# Mutating an antibody Fv against a Neisseria lactamica DUF6471 protein

The binder covered a surface of helices and adjoining loops, where charged side chains lay beside exposed leucines and glycines. That surface belongs to a DUF6471 domain-containing protein from Neisseria lactamica, and the sequence used may be just one domain of it. All structures and outcomes here were computed, so every statement about binding is a prediction from a modelled interface.

Target: MNKEVQQAWRDKAKGIVKSEMALRNMGYAELAERLKLLGIDENPPNLSNKICRGAFGADFMLQVLTAIGCERVHLK

Starting Fv: VH: QVQLKESGPGLVAPSQSLSITCTVSGFSLSSYTINWIRQPPGKGLEWLGMIHSSGSTYYNSALKSRLSITKDNSKSQVFLKMNSLQTDDTARYYCARPGGSLWEPLGFAYWGQGTLVTVSA VL: DIQMTQTTSSLSASLGDRVTISCRASHDVRNFLNWYQQKPDGTLKLLIYYASNLHSGVPSRFSGSGSGTDYSLTISNLEQEDVATYFCQQQLSLPLTFGGGTKLEIK

The two are predicted to dock like this:
């Protein structure tokens, strides 16, 4: 029961990041290059796994949003 | 009071190696990337490379075989080494840091004054 | 590599003028475009980041605009302290690349 609620919230977090990437036509290879410019060492497979699980920290989410140039997020 | 200051040899002979030190204060090298940029006299700016807080390095591919960037976090120093100098490596060499918070990491907010290196026989 | 072109290498204008400096990228840089001011003594200063955001402490007479491959820096009400060379720089991908610069002088 608790894990089902947790997964639902992880799916929301995943959905936000993926939709902002899709709006910018951005894949994981480009995201990795963007993060490199922010001083963050990631590779496309690791990024895909982190984002698809939805269990990433808020700091990682902010790094991704900053890297893709997203200044605002709509929660609804 | 974020500050960066480059210190280099001034004059160097062709085929020799260049070593420049960027000494920083007001922040920790364990938290910020440092970039190296150069400018030949009367010309534009060329990005040379960067060193991440983690120690990972990335170089301009045009110069990669001749460049080495290292650092010593405890001394607050970043080191640029360039081998096989030629006269067209004469330039002012700068170190620079991105902005600190929020969305400012998208630009080099802090620059050293630059140090002139002349490569001449 | 993304090439950055500033076709105007030198500009001359009068105090109080409005000047516009152009920058063109060889590829869409998606607003990952910065502007820097270099004073005659070689001192560099960030003016604009992400195409249009004014860096802290920069006078409001500076503004940036554009999208895609075409970007501009505008200085309204030109002042003597604005004598400098202005560089655009793309921050979309490595290697980071700069325009050739536009030197601004006062008549």
């Amino acid at each position: 029961m608790n894990k089902e609620v947790q997964q639902a919230w992880r799916d929301k977090a995943k959905g936000i990041v993926k939709s902002e990437m899709a709006l910018r036509n951005m894949g994981y290879a480009e995201l990795a290059e963007r993060l490199k410019l922010l001083g963050i060492d990631e590779n496309p497979p690791n990024l895909s796994n982190k984002i698809c699980r939805g269990a990433f920290g808020a700091d990682f989410m902010l790094q991704v949003l900053t890297a893709i140039g997203c200044e605002r997020v709509h929660l609804k | 009071q974020v500050q960066l200051k480059e210190s280099g040899p001034g004059l160097v002979a062709p085929s020799q190696s260049l070593s420049i030190t960027c000494t920083v204060s007001g922040f920790s090298l364990s938290s910020y990337t440092i970039n190296w940029i150069r400018q030949p006299p009367g010309k534009g700016l060329e990005w040379l490379g960067m060193i991440h807080s983690s120690g990972s390095t990335y170089y301009n591919s045009a110069l990669k075989s001749r460049l080495s960037i290292t650092k010593d976090n405890s001394k607050s120093q970043v080191f640029l080494k360039m081998n096989s100098l030629q006269t067209d490596d004469t330039a002012r060499y700068y170190c620079a840091r991105p902005g600190g918070s929020l969305w400012e990491p998208l630009g080099f907010a802090y620059w050293g004054q630059g140090t002139l290196v002349t490569v001449s026989a | 590599d993304i090439q950055m072109t500033q076709t105007t290498s030198s500009l001359s204008a009068s105090l109080g003028d409005r000047v516009t400096i152009s920058c063109r990228a060889s590829h869409d840089v998606r607003n990952f475009l910065n502007w820097y001011q270099q004073k005659p003594d070689g001192t560099l200063k960030l003016l604009i980041y992400y195409a249009s955001n004014l860096h802290s402490g920069v006078p409001s007479r500076f503004s940036g605009s554009g999208s895609g491959t075409d970007y501009s820096l505008t200085i309204s009400n030109l002042e003597q302290e604005d004598v400098a060379t202005y560089f655009c720089q793309q921050q979309l991908s490595l290697p980071l690349t700069f325009g050739g610069g536009t030197k601004l002088e006062i008549k």

Binder residues are marked HC (heavy chain) or LC (light chain), and unmarked residues are the target's. Numbering runs sequentially along each chain. Each mutant was built on, and compared with, the current lead, initially the starting Fv.

## CDR-H2 and CDR-L3

The first mutation was Y to E at HC position 58, in CDR-H2, where the tyrosine lay against K36 and hydrogen-bonded to D41. The modelled interface deteriorated sharply. No reliable pose emerged, though losing the ring and bringing an acid near D41 could both have hurt.

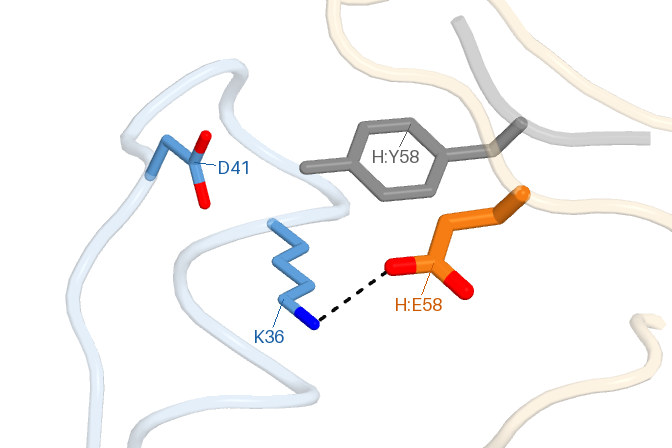
HC Y58E beside target K36 and D41, with the old side chain gray, the new one orange and target residues blue. Each close-up shows one of several predicted models, with close polar atoms joined by dashes; some don't hold up in repeat predictions, and the text doesn't count them.

S to P at HC position 56 was paired with S to R at LC position 93, in CDR-L3. The HC serine had hydrogen-bonded to D41, while the LC serine only grazed R34 and L37. This mutant outperformed the start in silico and became the current lead. The proline scarcely reached D41, the arginine rested against E33, and the pose shifted, moving HC H52 from K36 toward L38 and the G39 backbone. Neither mutation could be credited alone.

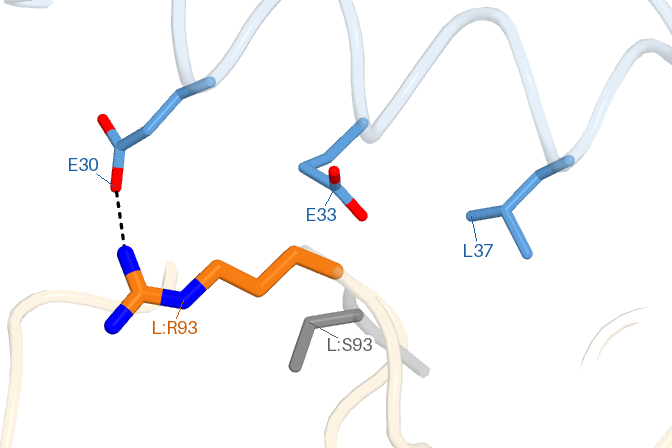
LC S93R with target E30, E33 and L37.

Next came S to D at HC position 54, which just brushed G39, and L to F at LC position 92, which leaned on R34. The pair was predicted to be neutral and was not kept. The aspartate stayed peripheral and the phenylalanine added contact with M26 and E30, but the LC R30 salt bridge to E30 disappeared, perhaps cancelling any gain.

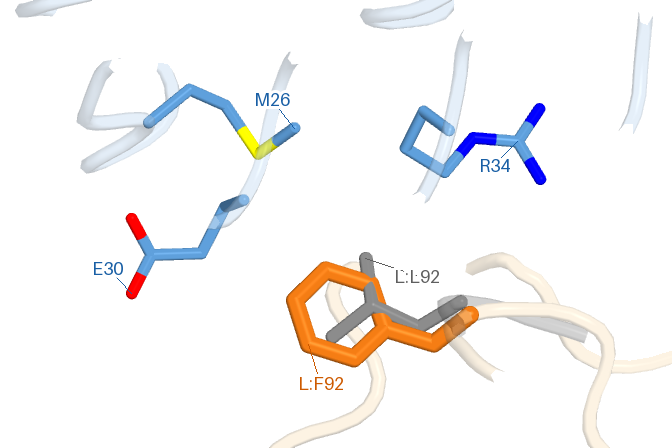
LC L92F with target M26, E30 and R34.

Another mutant combined M to F at HC position 50, then touching L37, with Y to D at HC position 58, which contacted K36 and D41. It underperformed badly in silico and gave no dependable pose. An acid near D41 was again a suspect, but the bulkier phenylalanine may have contributed.

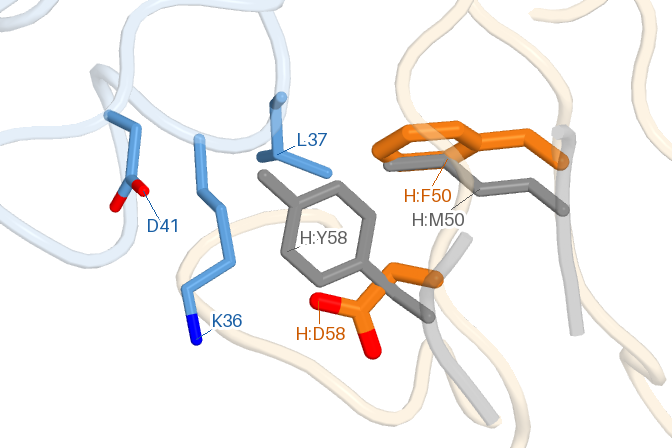
HC Y58D and M50F with target K36, L37 and D41.

## CDR-H3 at L38

P to M at HC position 105 replaced a proline that sat against L38. The modelled interface improved greatly, and this mutant became the current lead. Methionine also contacted L38, but the pose moved: HC M50 and H52 returned to K36, and the histidine regained its hydrogen bond to that backbone. A flexible hydrophobic side chain, free of proline's backbone constraint, probably let the loop settle better against the leucine.

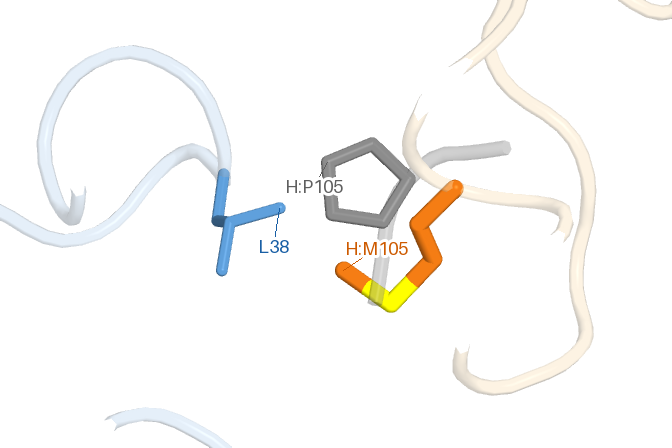
HC P105M at target L38, with the old binder overlaid on the new pose.

## Around R34, K36 and D41

P to T at HC position 56, which now rested on D41, came with L to Y at LC position 92, whose backbone hydrogen-bonded to R34. In silico the mutant matched the current lead, which was retained. Threonine hydrogen-bonded to D41 and tyrosine to E30, and the R34 bond survived. LC R30, however, traded its E30 salt bridge for a bond to the R24 backbone, so gains and losses may have balanced.

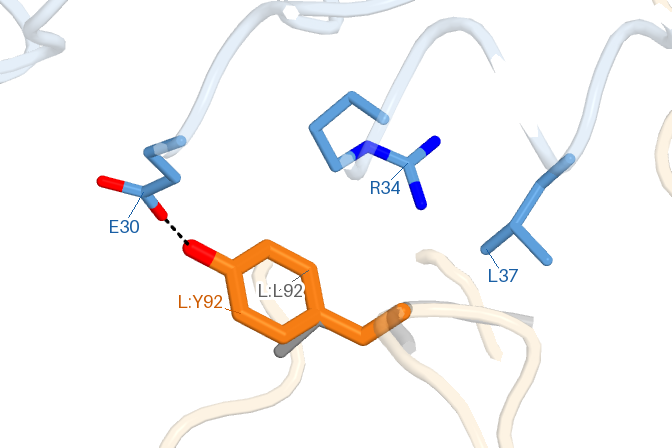
LC L92Y with target E30, R34 and L37.

Y to N at HC position 58 removed the ring lying on K36 and the hydroxyl bonded to D41. It was predicted to be strongly deleterious. Asparagine still touched K36 but made no bond to D41, and LC L94 lost K36. Since this replacement was uncharged, repulsion alone could not explain the position's sensitivity; tyrosine's reach and ring probably mattered.

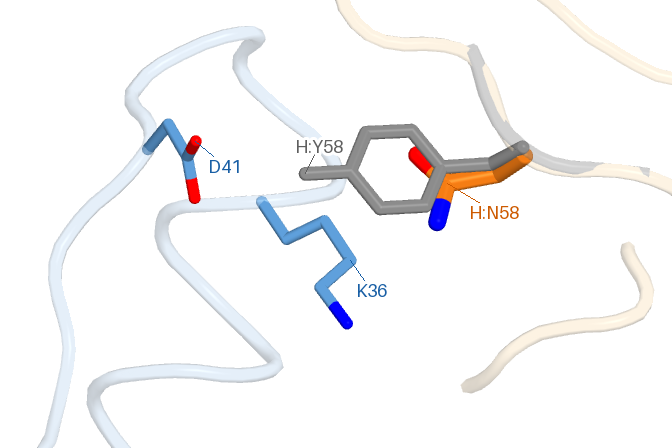
HC Y58N with target K36 and D41.

H to Q at HC position 52 altered a CDR-H2 residue that packed against K36 and G39 and hydrogen-bonded to both D41 and the K36 backbone. This mutant underperformed in silico. Glutamine kept the backbone bond and G39 contact but lost the D41 bond and K36 packing, suggesting that the compact imidazole was better shaped to bridge these residues.

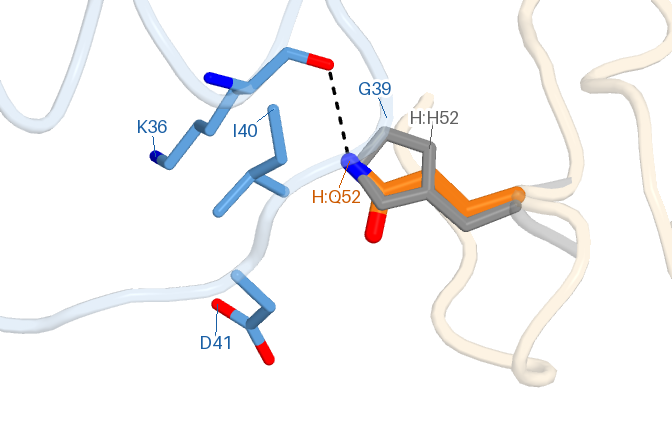
HC H52Q with target K36, G39, I40 and D41.

## The T66 to E71 stretch

L to V at HC position 102, in CDR-H3, was combined with F to L at LC position 32, in CDR-L1. The leucine had covered L62 and T66, and the phenylalanine R34 and G69. The modelled interface deteriorated severely. Valine no longer reached L62, the new leucine hardly met R34, and the backbones of LC Q91 and L92 lost their bonds to R34, which now lay near the like-charged LC R30. Smaller side chains probably left the site underfilled, though their shares could not be separated.

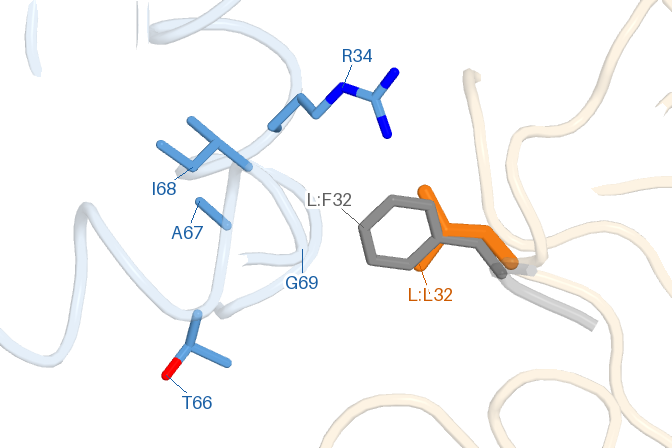
LC F32L with target R34, T66, A67, I68 and G69.

Y to R at LC position 50, in CDR-L2, replaced a ring that lay over G69 and E71 and hydrogen-bonded to the G69 backbone. The mutation was predicted to be deleterious. Arginine formed a salt bridge with E71 but abandoned G69, and the pose shifted, drawing HC M50 and H52 off K36. An exposed ion pair apparently could not replace a ring fitted against glycine.

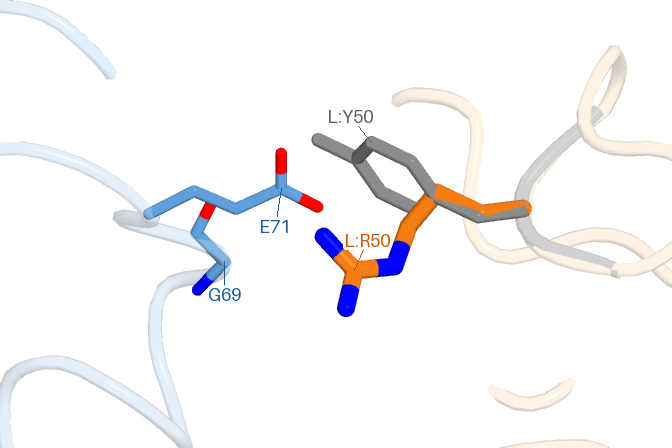
LC Y50R with target G69 and E71, with the old binder overlaid on the new pose.

## The K36 and D41 patch

Y to R at HC position 58 put a positive charge where tyrosine had engaged K36 and D41. The mutant underperformed by a wide margin in silico. Arginine paired with E33 instead of D41 and came close to the positive K36, while HC H52 and P56 lost their D41 contacts. Repulsion and disturbed neighbours likely outweighed the new salt bridge.

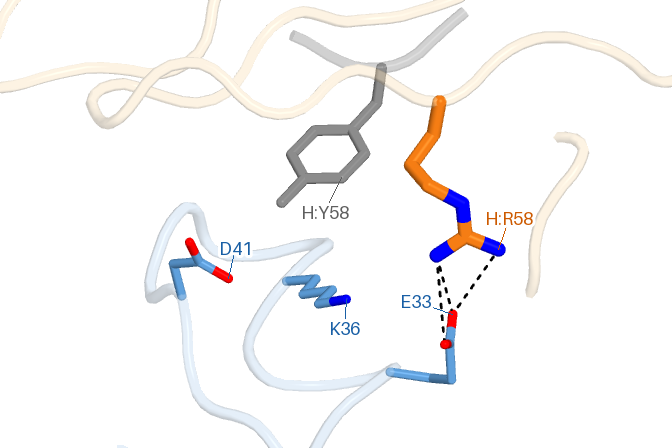
HC Y58R with target E33, K36 and D41.

## CDR-H3 and CDR-L3

M to P at HC position 105 reversed the earlier mutation at L38, alongside Q to A at LC position 91, whose backbone bonded to R34. Together they were predicted to be highly deleterious. Both contacts persisted, although HC L102 lost T66. Given methionine's earlier benefit, its removal probably explained much of the drop, leaving alanine's effect uncertain.

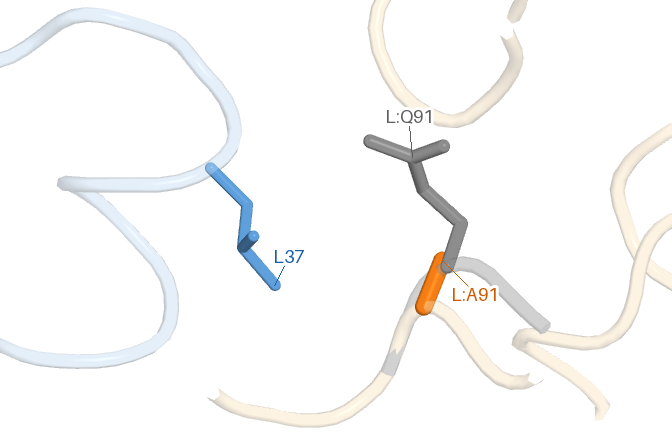
LC Q91A with target L37.

W to R at HC position 103 accompanied R to S at LC position 93. The tryptophan had spanned T66, G69, C70 and E71, whereas the LC arginine by now only skimmed L37. The modelled interface deteriorated. The new arginine touched only E71, the serine stayed marginal, and HC L102 slipped off T66. Losing the broad indole was the likelier cause, though it was not tested alone.

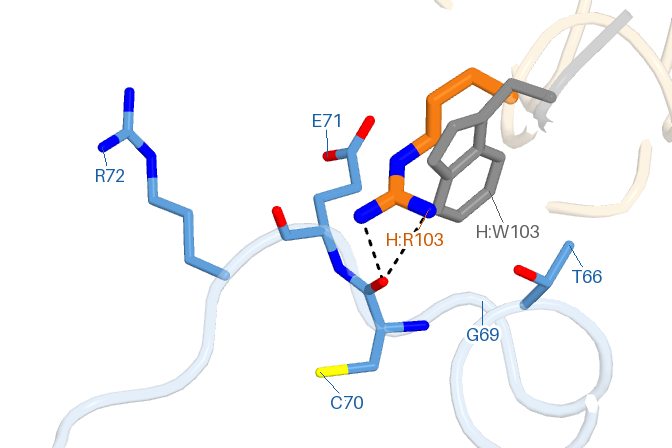
HC W103R with target T66, G69, C70, E71 and R72.

## The K36 to D41 segment

H to W at HC position 52 enlarged the ring that bridged K36, G39 and D41. In silico, this mutant underperformed the current lead. Tryptophan kept the K36 backbone bond and spread onto I40, but neither it nor HC Y58 hydrogen-bonded to D41. Extra bulk seemed a poor exchange for those polar contacts.

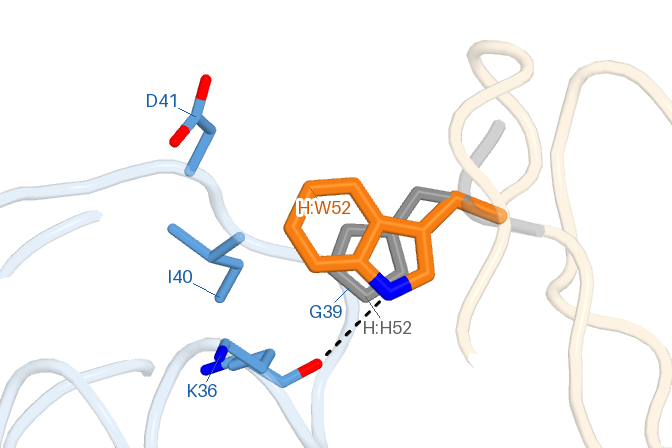
HC H52W with target K36, G39, I40 and D41.

H to Y at HC position 52 and Y to W at HC position 58 together replaced the residues that covered K36 and hydrogen-bonded to D41. The modelled interface deteriorated markedly. Both new rings lay against K36, but neither hydrogen-bonded to D41, suggesting that aromatic character alone was insufficient.

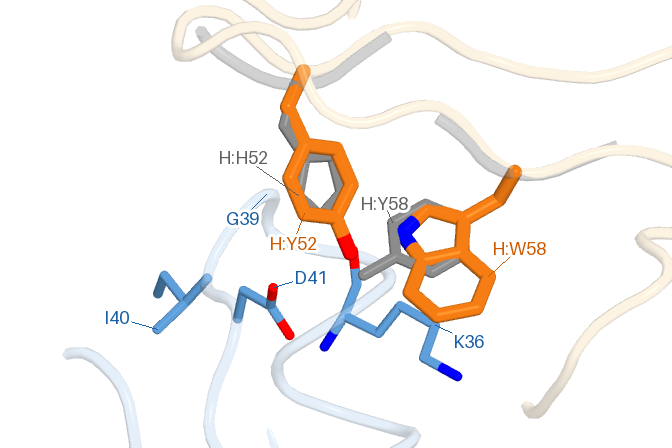
HC H52Y and Y58W with target K36, G39, I40 and D41.

R to S at LC position 93, at the edge of L37, was joined by L to Y at LC position 94, which nestled against K36 and L37. The combination was predicted to be strongly deleterious. Tyrosine kept both contacts and added a bond to the K36 backbone, while serine remained marginal. The contacts did not explain the loss.

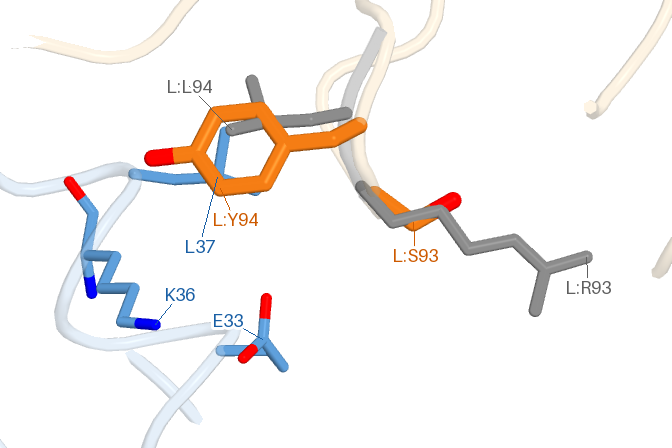
LC L94Y and R93S with target E33, K36 and L37.

## The resulting Fv and its interface

The best design carried S to P at HC position 56, P to M at HC position 105 and S to R at LC position 93. It far outperformed the start in silico, with a predicted interface of moderate confidence.

Final Fv: VH: QVQLKESGPGLVAPSQSLSITCTVSGFSLSSYTINWIRQPPGKGLEWLGMIHSSGPTYYNSALKSRLSITKDNSKSQVFLKMNSLQTDDTARYYCARPGGSLWEMLGFAYWGQGTLVTVSA VL: DIQMTQTTSSLSASLGDRVTISCRASHDVRNFLNWYQQKPDGTLKLLIYYASNLHSGVPSRFSGSGSGTDYSLTISNLEQEDVATYFCQQQLRLPLTFGGGTKLEIK

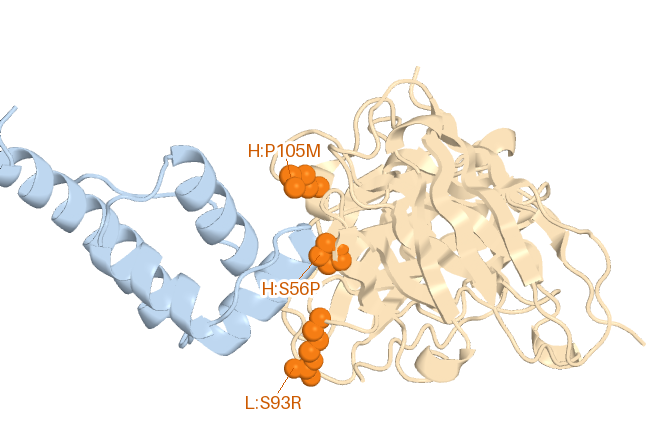
The final complex, with the target pale blue, the binder pale orange and side chains that differ from the start as orange spheres.

The predictions favored histidine at HC position 52 and tyrosine at HC position 58, both packing against K36 and hydrogen-bonding to D41. At L38 they preferred flexible, hydrophobic methionine to proline at HC position 105. Tyrosine at LC position 50 suited G69 and E71. Less certainly, because they were only mutated in pairs, HC L102, HC W103 and LC F32 supplied useful hydrophobic bulk over L62, the T66 to E71 stretch and R34. CDR-L3 contributed backbone bonds to R34 and leucines against L37, while HC positions 54 and 56 and LC position 92 appeared more tolerant.

The predictions argued against trading fitted rings for charges, shrinking the hydrophobic side chains over L62 and R34, or adding bulk at the expense of the hydrogen bonds to D41.